# Designing a minibinder against a ParE-like toxin domain

The target is a bacterial protein containing a ParE-like toxin domain. Its binding site combines strands, helices and loops, with both hydrophobic and charged side chains.

Target sequence: MISRTAERFRKLLADLPKETQRQAREAYAQFKKDPYYPGLHFKRVHSKRPIYAVRISREYRALGIQQDSEIIWFWVGSHTDYDNILKQLRHA

The starting binder is a helical miniprotein of 64 residues: DEFEFYEELARKMGAPASVIEDPIFFVLLFEQRKEIKELGLTSEKEIEKLFEKYRKKFEKIKSQ

This is the structural model for those sequences.
């Protein structure tokens, strides 16, 4: 699976704590090696849309959207904001 | 990054940063990316109509 990041993902990441930025870079590298590495918790999070999540750390999540054999990481942020986004996406 | 182009176009059309940066708006634009690419090569007016359509859909989602 080809993995890419949107510019807004990179901007969001730059605003996070430096330790979280390091953890996100490690997760991104691990995803490119093996998306199914258990610590990533890579999973589909929407029943109709091909939207996926990975765990960055205990407190942070990232969201990606898949088309074909490619995934675009478009958001990263707190677990609280992540829950709110998933709630809104159910209505989308 | 083709989505930077669409973000800049939305900004030009008066969409506020809070809309452009919202992940829900990104999902809506991504789902239409093939249509946007086709229109973006031929007609700015049609892209503007498409953005307004999805901006209204976005606002409906946020009001729920």
């Amino acid at each position: 699976m080809i993995s890419r990041t949107a510019e807004r993902f990179r901007k969001l990441l730059a605003d996070l704590p430096k330790e979280t930025q390091r953890q996100a870079r490690e997760a991104y590298a691990q995803f490119k090696k093996d998306p199914y590495y258990p610590g990533l918790h890579f999973k589909r999070v929407h029943s109709k849309r091909p939207i996926y999540a990975v765990r960055i750390s205990r407190e942070y999540r990232a969201l990606g959207i898949q088309q074909d054999s490619e995934i675009i990481w478009f958001w990263v942020g707190s677990h609280t904001d992540y829950d709110n986004i998933l709630k809104q996406l159910r209505h989308a | 990054d083709e989505f930077e182009f669409y973000e800049e176009l939305a900004r030009k059309m008066g969409a506020p940063a809070s809309v452009i940066e919202d992940p829900i708006f990104f999902v809506l634009l991504f789902e239409q990316r093939k249509e946007i690419k086709e229109l973006g090569l031929t007609s700015e007016k049609e892209i503007e109509k498409l953005f307004e359509k999805y901006r209204k859909k976005f606002e409906k989602i946020k009001s729920q």

All structures and binding outcomes here are computer predictions, not measurements. Each mutant edits the binder and is compared with the parent sequence, meaning the best design so far.

## 1. Val27Trp

True or false: Val27Trp weakens predicted binding to the target.

Prediction: True, it becomes weaker. Val27, in binder helix 3, rests against target Ile51, Phe74 and Leu89. Tryptophan meets target Arg49, Ile65 and Ala92 instead, and binder Glu31 stops packing against that arginine. The large ring probably cannot fit where valine sits.

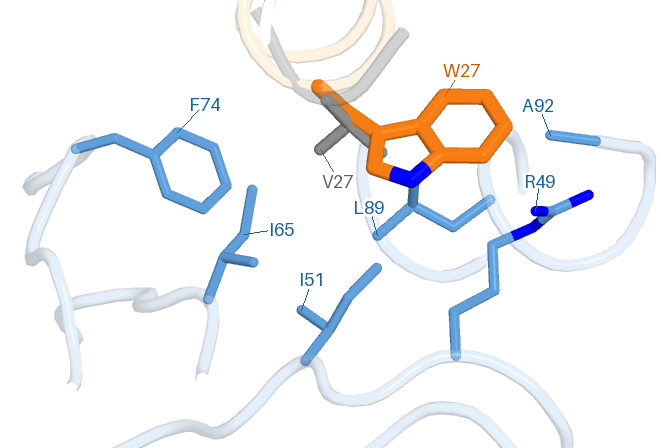
Val27Trp is shown with the old side chain in gray, the new one in orange and target residues, including Arg49, Ile51 and Phe74, in blue. Throughout, dashed lines are the polar contacts of just the one model drawn; only those that persist from model to model count as bonds in the text.

## 2. Ile61Val

Would the Ile61Val mutant be a stronger or a weaker candidate for binding?

Prediction: Neither; it seems equivalent. Ile61, in binder helix 4, touches target Ala92. The smaller valine keeps that contact and also meets target Gln88, so either branched side chain appears to serve. The edit is not kept.

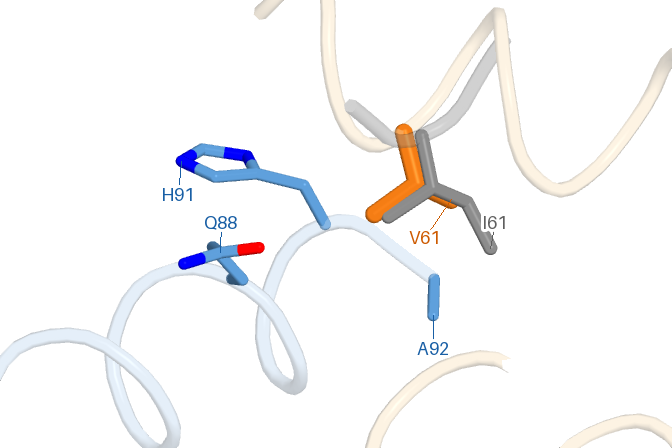
Ile61Val is shown beside target Gln88, His91 and Ala92.

## 3. Val19Ile

What is the net effect on binding when the parent sequence receives Val19Ile?

Prediction: Essentially none. Neither side chain at this position in binder helix 2 makes lasting contact with the target, which may be why an extra carbon matters little. Valine stays.

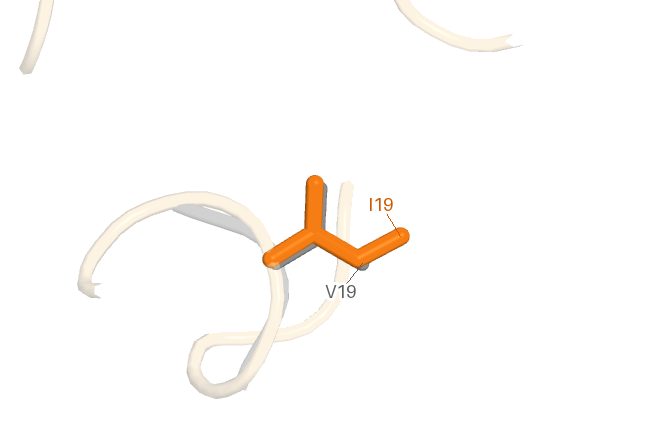
Val19Ile is shown with no target residue near enough to draw.

## 4. Pro23Ala

How should the Pro23Ala mutant rank against the parent sequence in binding?

Prediction: Below it. Pro23, in binder helix 3, nestles against target Phe74, Trp75 and Ile85. With alanine, the binder cannot be placed reliably on the target. Proline's ring packs well against aromatic faces and restrains the backbone, and losing either property could account for the decline.

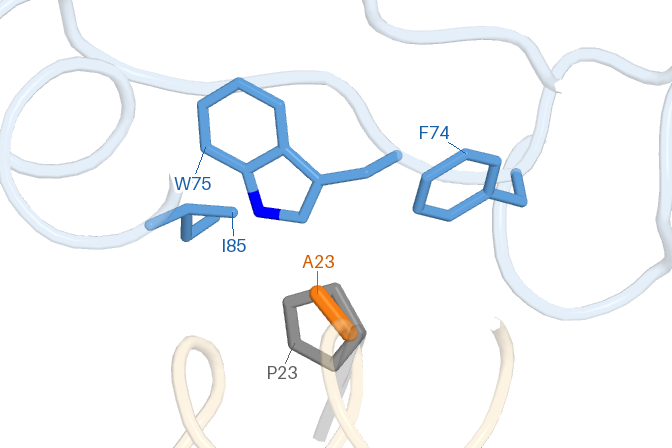
Pro23Ala is shown with target Phe74, Trp75 and Ile85.

## 5. Val27Asp

Should I expect Val27Asp to leave binding intact, or change it?

Prediction: Change it, much for the worse. Valine's contacts with target Ile51, Phe74 and Leu89 give way to an uncertain binding arrangement. A likely reason is the cost of stripping water from a carboxylate to bury it among hydrophobic side chains.

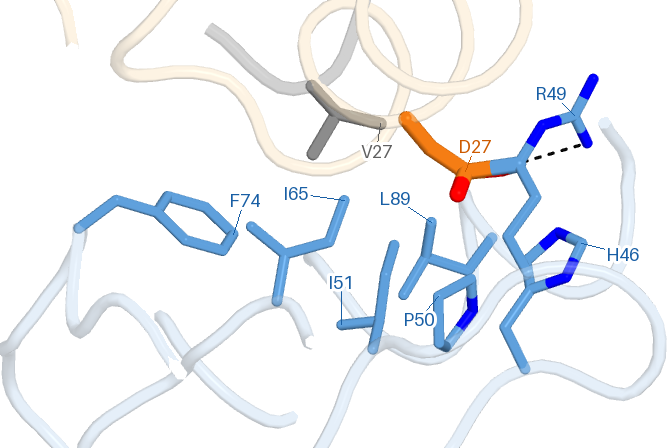
Val27Asp is shown among target residues including Arg49, Ile51, Phe74 and Leu89.

## 6. Val27Asn

True or false: Val27Asn makes the design a weaker predicted binder.

Prediction: True. Asparagine is uncharged, yet it too leaves the binder without a dependable placement. This suggests that the patch formed by target Ile51, Phe74 and Leu89 disfavors polar groups even without a charge. Val27 remains.

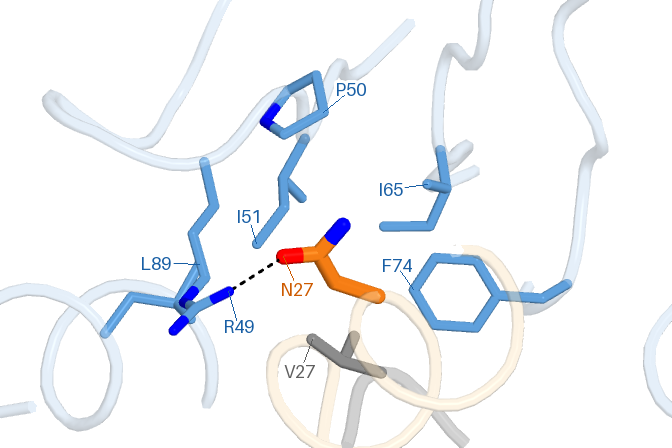
Val27Asn is shown near target residues including Ile51, Ile65, Phe74 and Leu89.

## 7. Ile20Asp

Would Ile20Asp give a stronger or a weaker candidate?

Prediction: Neither, it seems. Ile20, in binder helix 2, has no persistent target contact, whereas the aspartate's backbone hydrogen-bonds to target Arg8. Meanwhile, binder Asp1 loses its hydrogen bond to the backbone of target Glu7, and binder Phe30 and Lys62 stop packing against target Ile72 and Gln88, respectively. Gain and losses may cancel, and the edit is dropped.

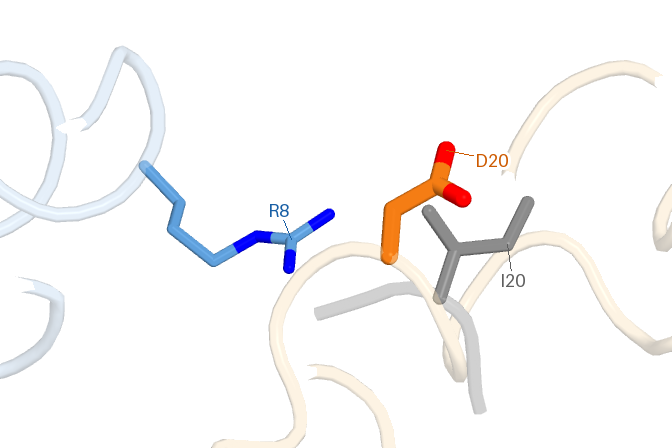
Ile20Asp is shown beside target Arg8.

## 8. Pro23Met

What is the net effect on binding of introducing Pro23Met?

Prediction: A large loss. Proline sits compactly against target Phe74, Trp75 and Ile85, but the methionine mutant has no well-defined bound position. Methionine is hydrophobic, so its length and flexibility are the more plausible problems.

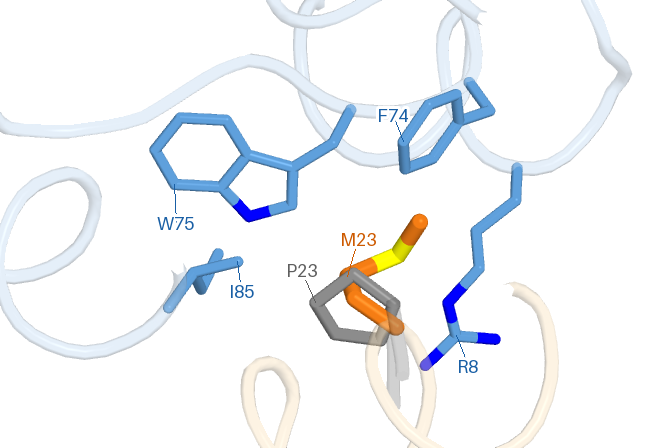
Pro23Met is shown with target Arg8, Phe74, Trp75 and Ile85.

## 9. Pro23Ile

Where should Pro23Ile rank in binding relative to the parent sequence?

Prediction: Far below it. No trustworthy arrangement replaces proline's fit against target Phe74, Trp75 and Ile85. Isoleucine branches close to the backbone and may crowd this surface, while also lacking proline's constraining ring.

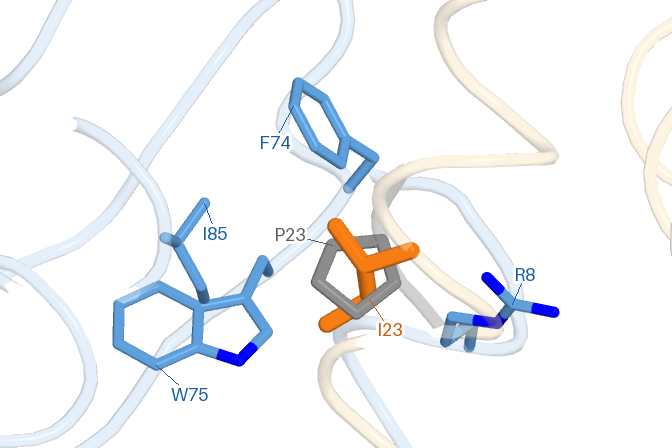
Pro23Ile is shown near target Arg8, Phe74, Trp75 and Ile85.

## 10. Asp22Pro

Should I expect binding to stay intact with Asp22Pro, or to change?

Prediction: To change, greatly for the worse. Asp22 lies in the binder loop before helix 3 and has no stable target contact, so its contacts do not explain the result. The mutant's placement is uncertain. Proline might distort the turn that positions binder Pro23, or remove an aspartate cap from the start of the helix.

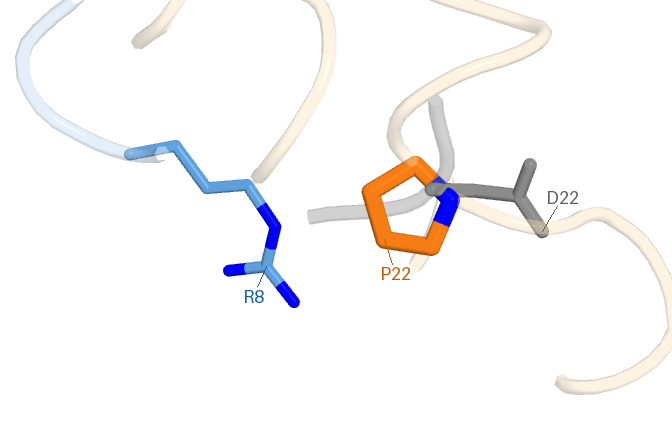
Asp22Pro is shown beside target Arg8.

## 11. Pro23Trp

True or false: Pro23Trp lowers the expected affinity for the target.

Prediction: True, and by a wide margin. Although target Phe74 and Trp75 are aromatic, replacing the proline that touches them with another aromatic residue yields no convincing complex. Tryptophan is probably too bulky for the space.

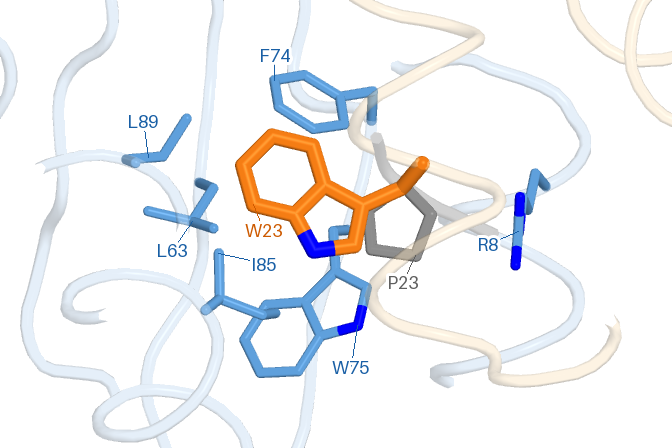
Pro23Trp is shown among target residues including Leu63, Phe74, Trp75 and Ile85.

## 12. Lys34Glu

Would the Lys34Glu mutant be a stronger or a weaker binding candidate?

Prediction: Neither; the two look comparable. Lys34, in binder helix 3, only grazes target Gln67, and glutamate forms no sustained contact. The position appears too peripheral for a charge reversal to matter. Lysine stays.

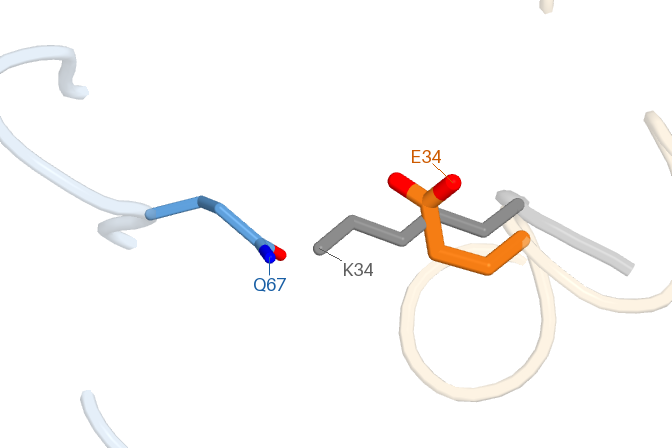
Lys34Glu is shown near target Gln67.

## 13. Pro23Leu

What does Pro23Leu do to binding overall?

Prediction: It causes a large net loss. Proline's packing against target Phe74, Trp75 and Ile85 again gives way to an unresolved binding mode. Together with the other replacements, leucine suggests that nonpolar character cannot substitute for proline's shape and backbone geometry.

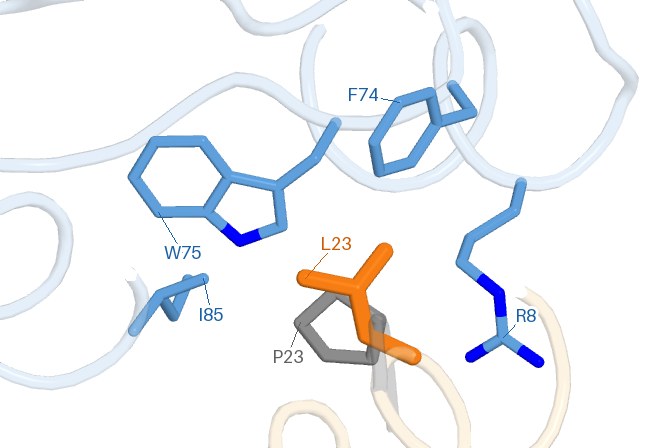
Pro23Leu is shown with target Arg8, Phe74, Trp75 and Ile85.

## 14. Leu41Ile

How should the Leu41Ile mutant rank against the parent sequence in binding?

Prediction: Above it. Neither residue at this binder loop position engages the target consistently. Elsewhere, binder Glu2 gains a salt bridge with target Arg4, and binder Gln64 gains a hydrogen bond to the backbone of target His91. The benefit is presumably indirect, though the contacts do not reveal how it arises. This mutant becomes the parent sequence.

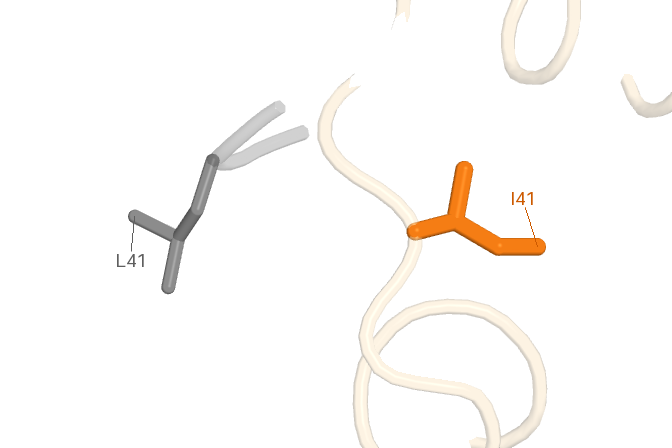
Leu41Ile is shown with the old binder overlaid on the new pose and no target residue close enough to draw.

## 15. Phe30Val

Should I expect Phe30Val to preserve binding as it is, or change it?

Prediction: Change it, for the better. Phe30, in binder helix 3, lies against target Ile65, Gln67 and Ile72. Valine keeps the contacts with Ile65 and Gln67 and hydrogen-bonds to the latter through its backbone, while binder Phe26 takes up target Ile72.

Binder Lys37 also gains a salt bridge with target Asp68. On the other hand, binder Gln64 loses its hydrogen bond to target His91, and binder Glu2 approaches the similarly charged target Glu70. The smaller side chain may let the helix settle more snugly, outweighing those costs. Phe30Val joins Leu41Ile in the parent sequence.

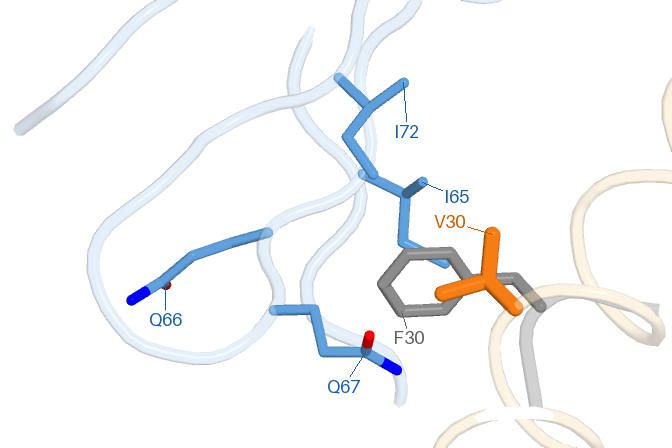
Phe30Val is shown with target Ile65, Gln66, Gln67 and Ile72.

## 16. Pro23Ala

True or false: Pro23Ala weakens predicted binding when the parent sequence carries Phe30Val/Leu41Ile.

Prediction: True, it becomes far weaker. Here alanine still touches target Phe74, Trp75 and Ile85. Binder Ile20 gains contact with target Ile85, and binder Asp22 forms a salt bridge with target Arg8. However, hydrogen bonds disappear between binder Asp1 and target Glu7, binder Ile20 and target Arg8, and binder Val30 and target Gln67. Proline may therefore help align the wider interface, and it is retained.

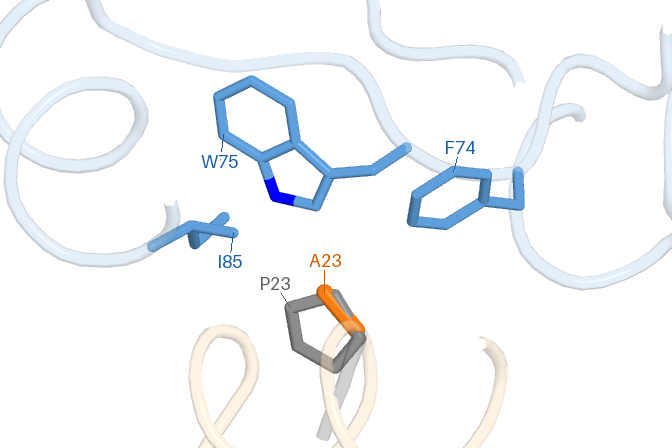
Pro23Ala is shown beside target Phe74, Trp75 and Ile85.

## 17. Glu7Trp

Would Glu7Trp make the binder a stronger or a weaker candidate?

Prediction: Weaker, it seems. The binder's Glu7, in helix 1, forms a salt bridge with target Arg8, whereas tryptophan finds no lasting partner. Binder Glu21 now packs and pairs with that arginine, but binder Ile20 and Phe26 lose their contacts with it, and binder Asp1 loses its hydrogen bond to the target backbone. The substitute salt bridge apparently cannot make up for the disrupted network, and the edit is dropped.

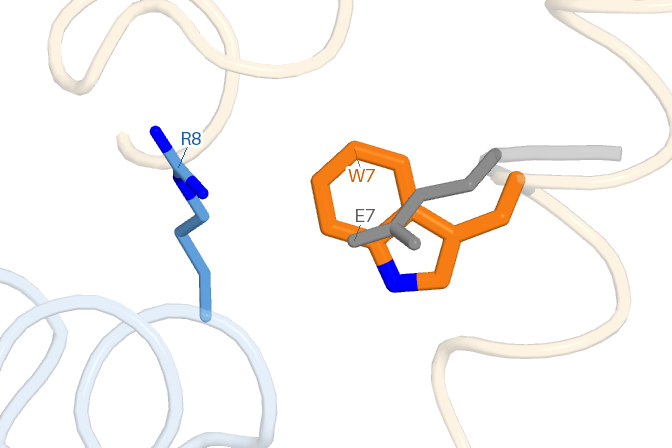
The binder edit Glu7Trp is shown beside target Arg8.

## Which design ranks highest?

The Phe30Val/Leu41Ile mutant is the best overall. It is predicted to bind far better than the starting design, and its interface is modelled with confidence.

Final sequence: DEFEFYEELARKMGAPASVIEDPIFFVLLVEQRKEIKELGITSEKEIEKLFEKYRKKFEKIKSQ

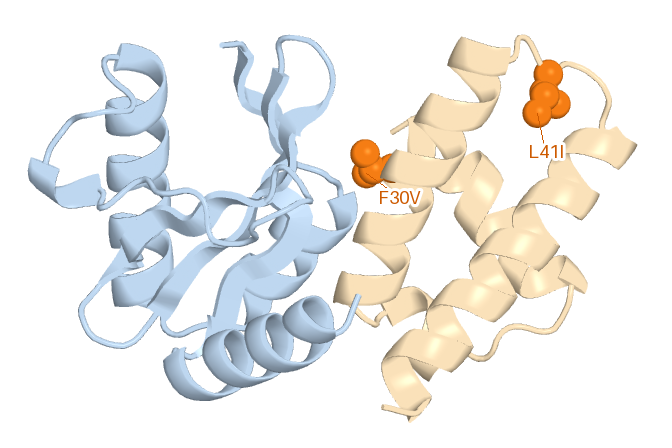
The final complex is shown with the target in pale blue, the binder in pale orange and the Phe30Val/Leu41Ile side chains as orange spheres.

## What does this target want from a binder?

The predictions favor an interface centered on binder helix 3, with nonpolar side chains of well-matched size. Position 23 calls for proline against target Phe74, Trp75 and Ile85. Position 27 suits a compact hydrophobic valine against target Ile51 and Phe74, and at position 30 valine is preferred to phenylalanine beside target Ile65 and Gln67. Binder Ile24 and Phe26 extend this face, though no mutant tests them.

Around that core, the predictions favor complementary charges, notably binder Glu7 opposite target Arg8. Salt bridges from binder Glu2 to target Arg4 and from binder Lys37 to target Asp68 accompany the improvements, but are not tested separately. Isoleucine is favored over leucine at binder position 41, while the edits tried at 19, 20, 34 and 61 make little difference.

The predictions argue against replacing binder Pro23, placing a bulky, polar or charged residue at 27, introducing proline at 22, or trading the binder's Glu7 for tryptophan.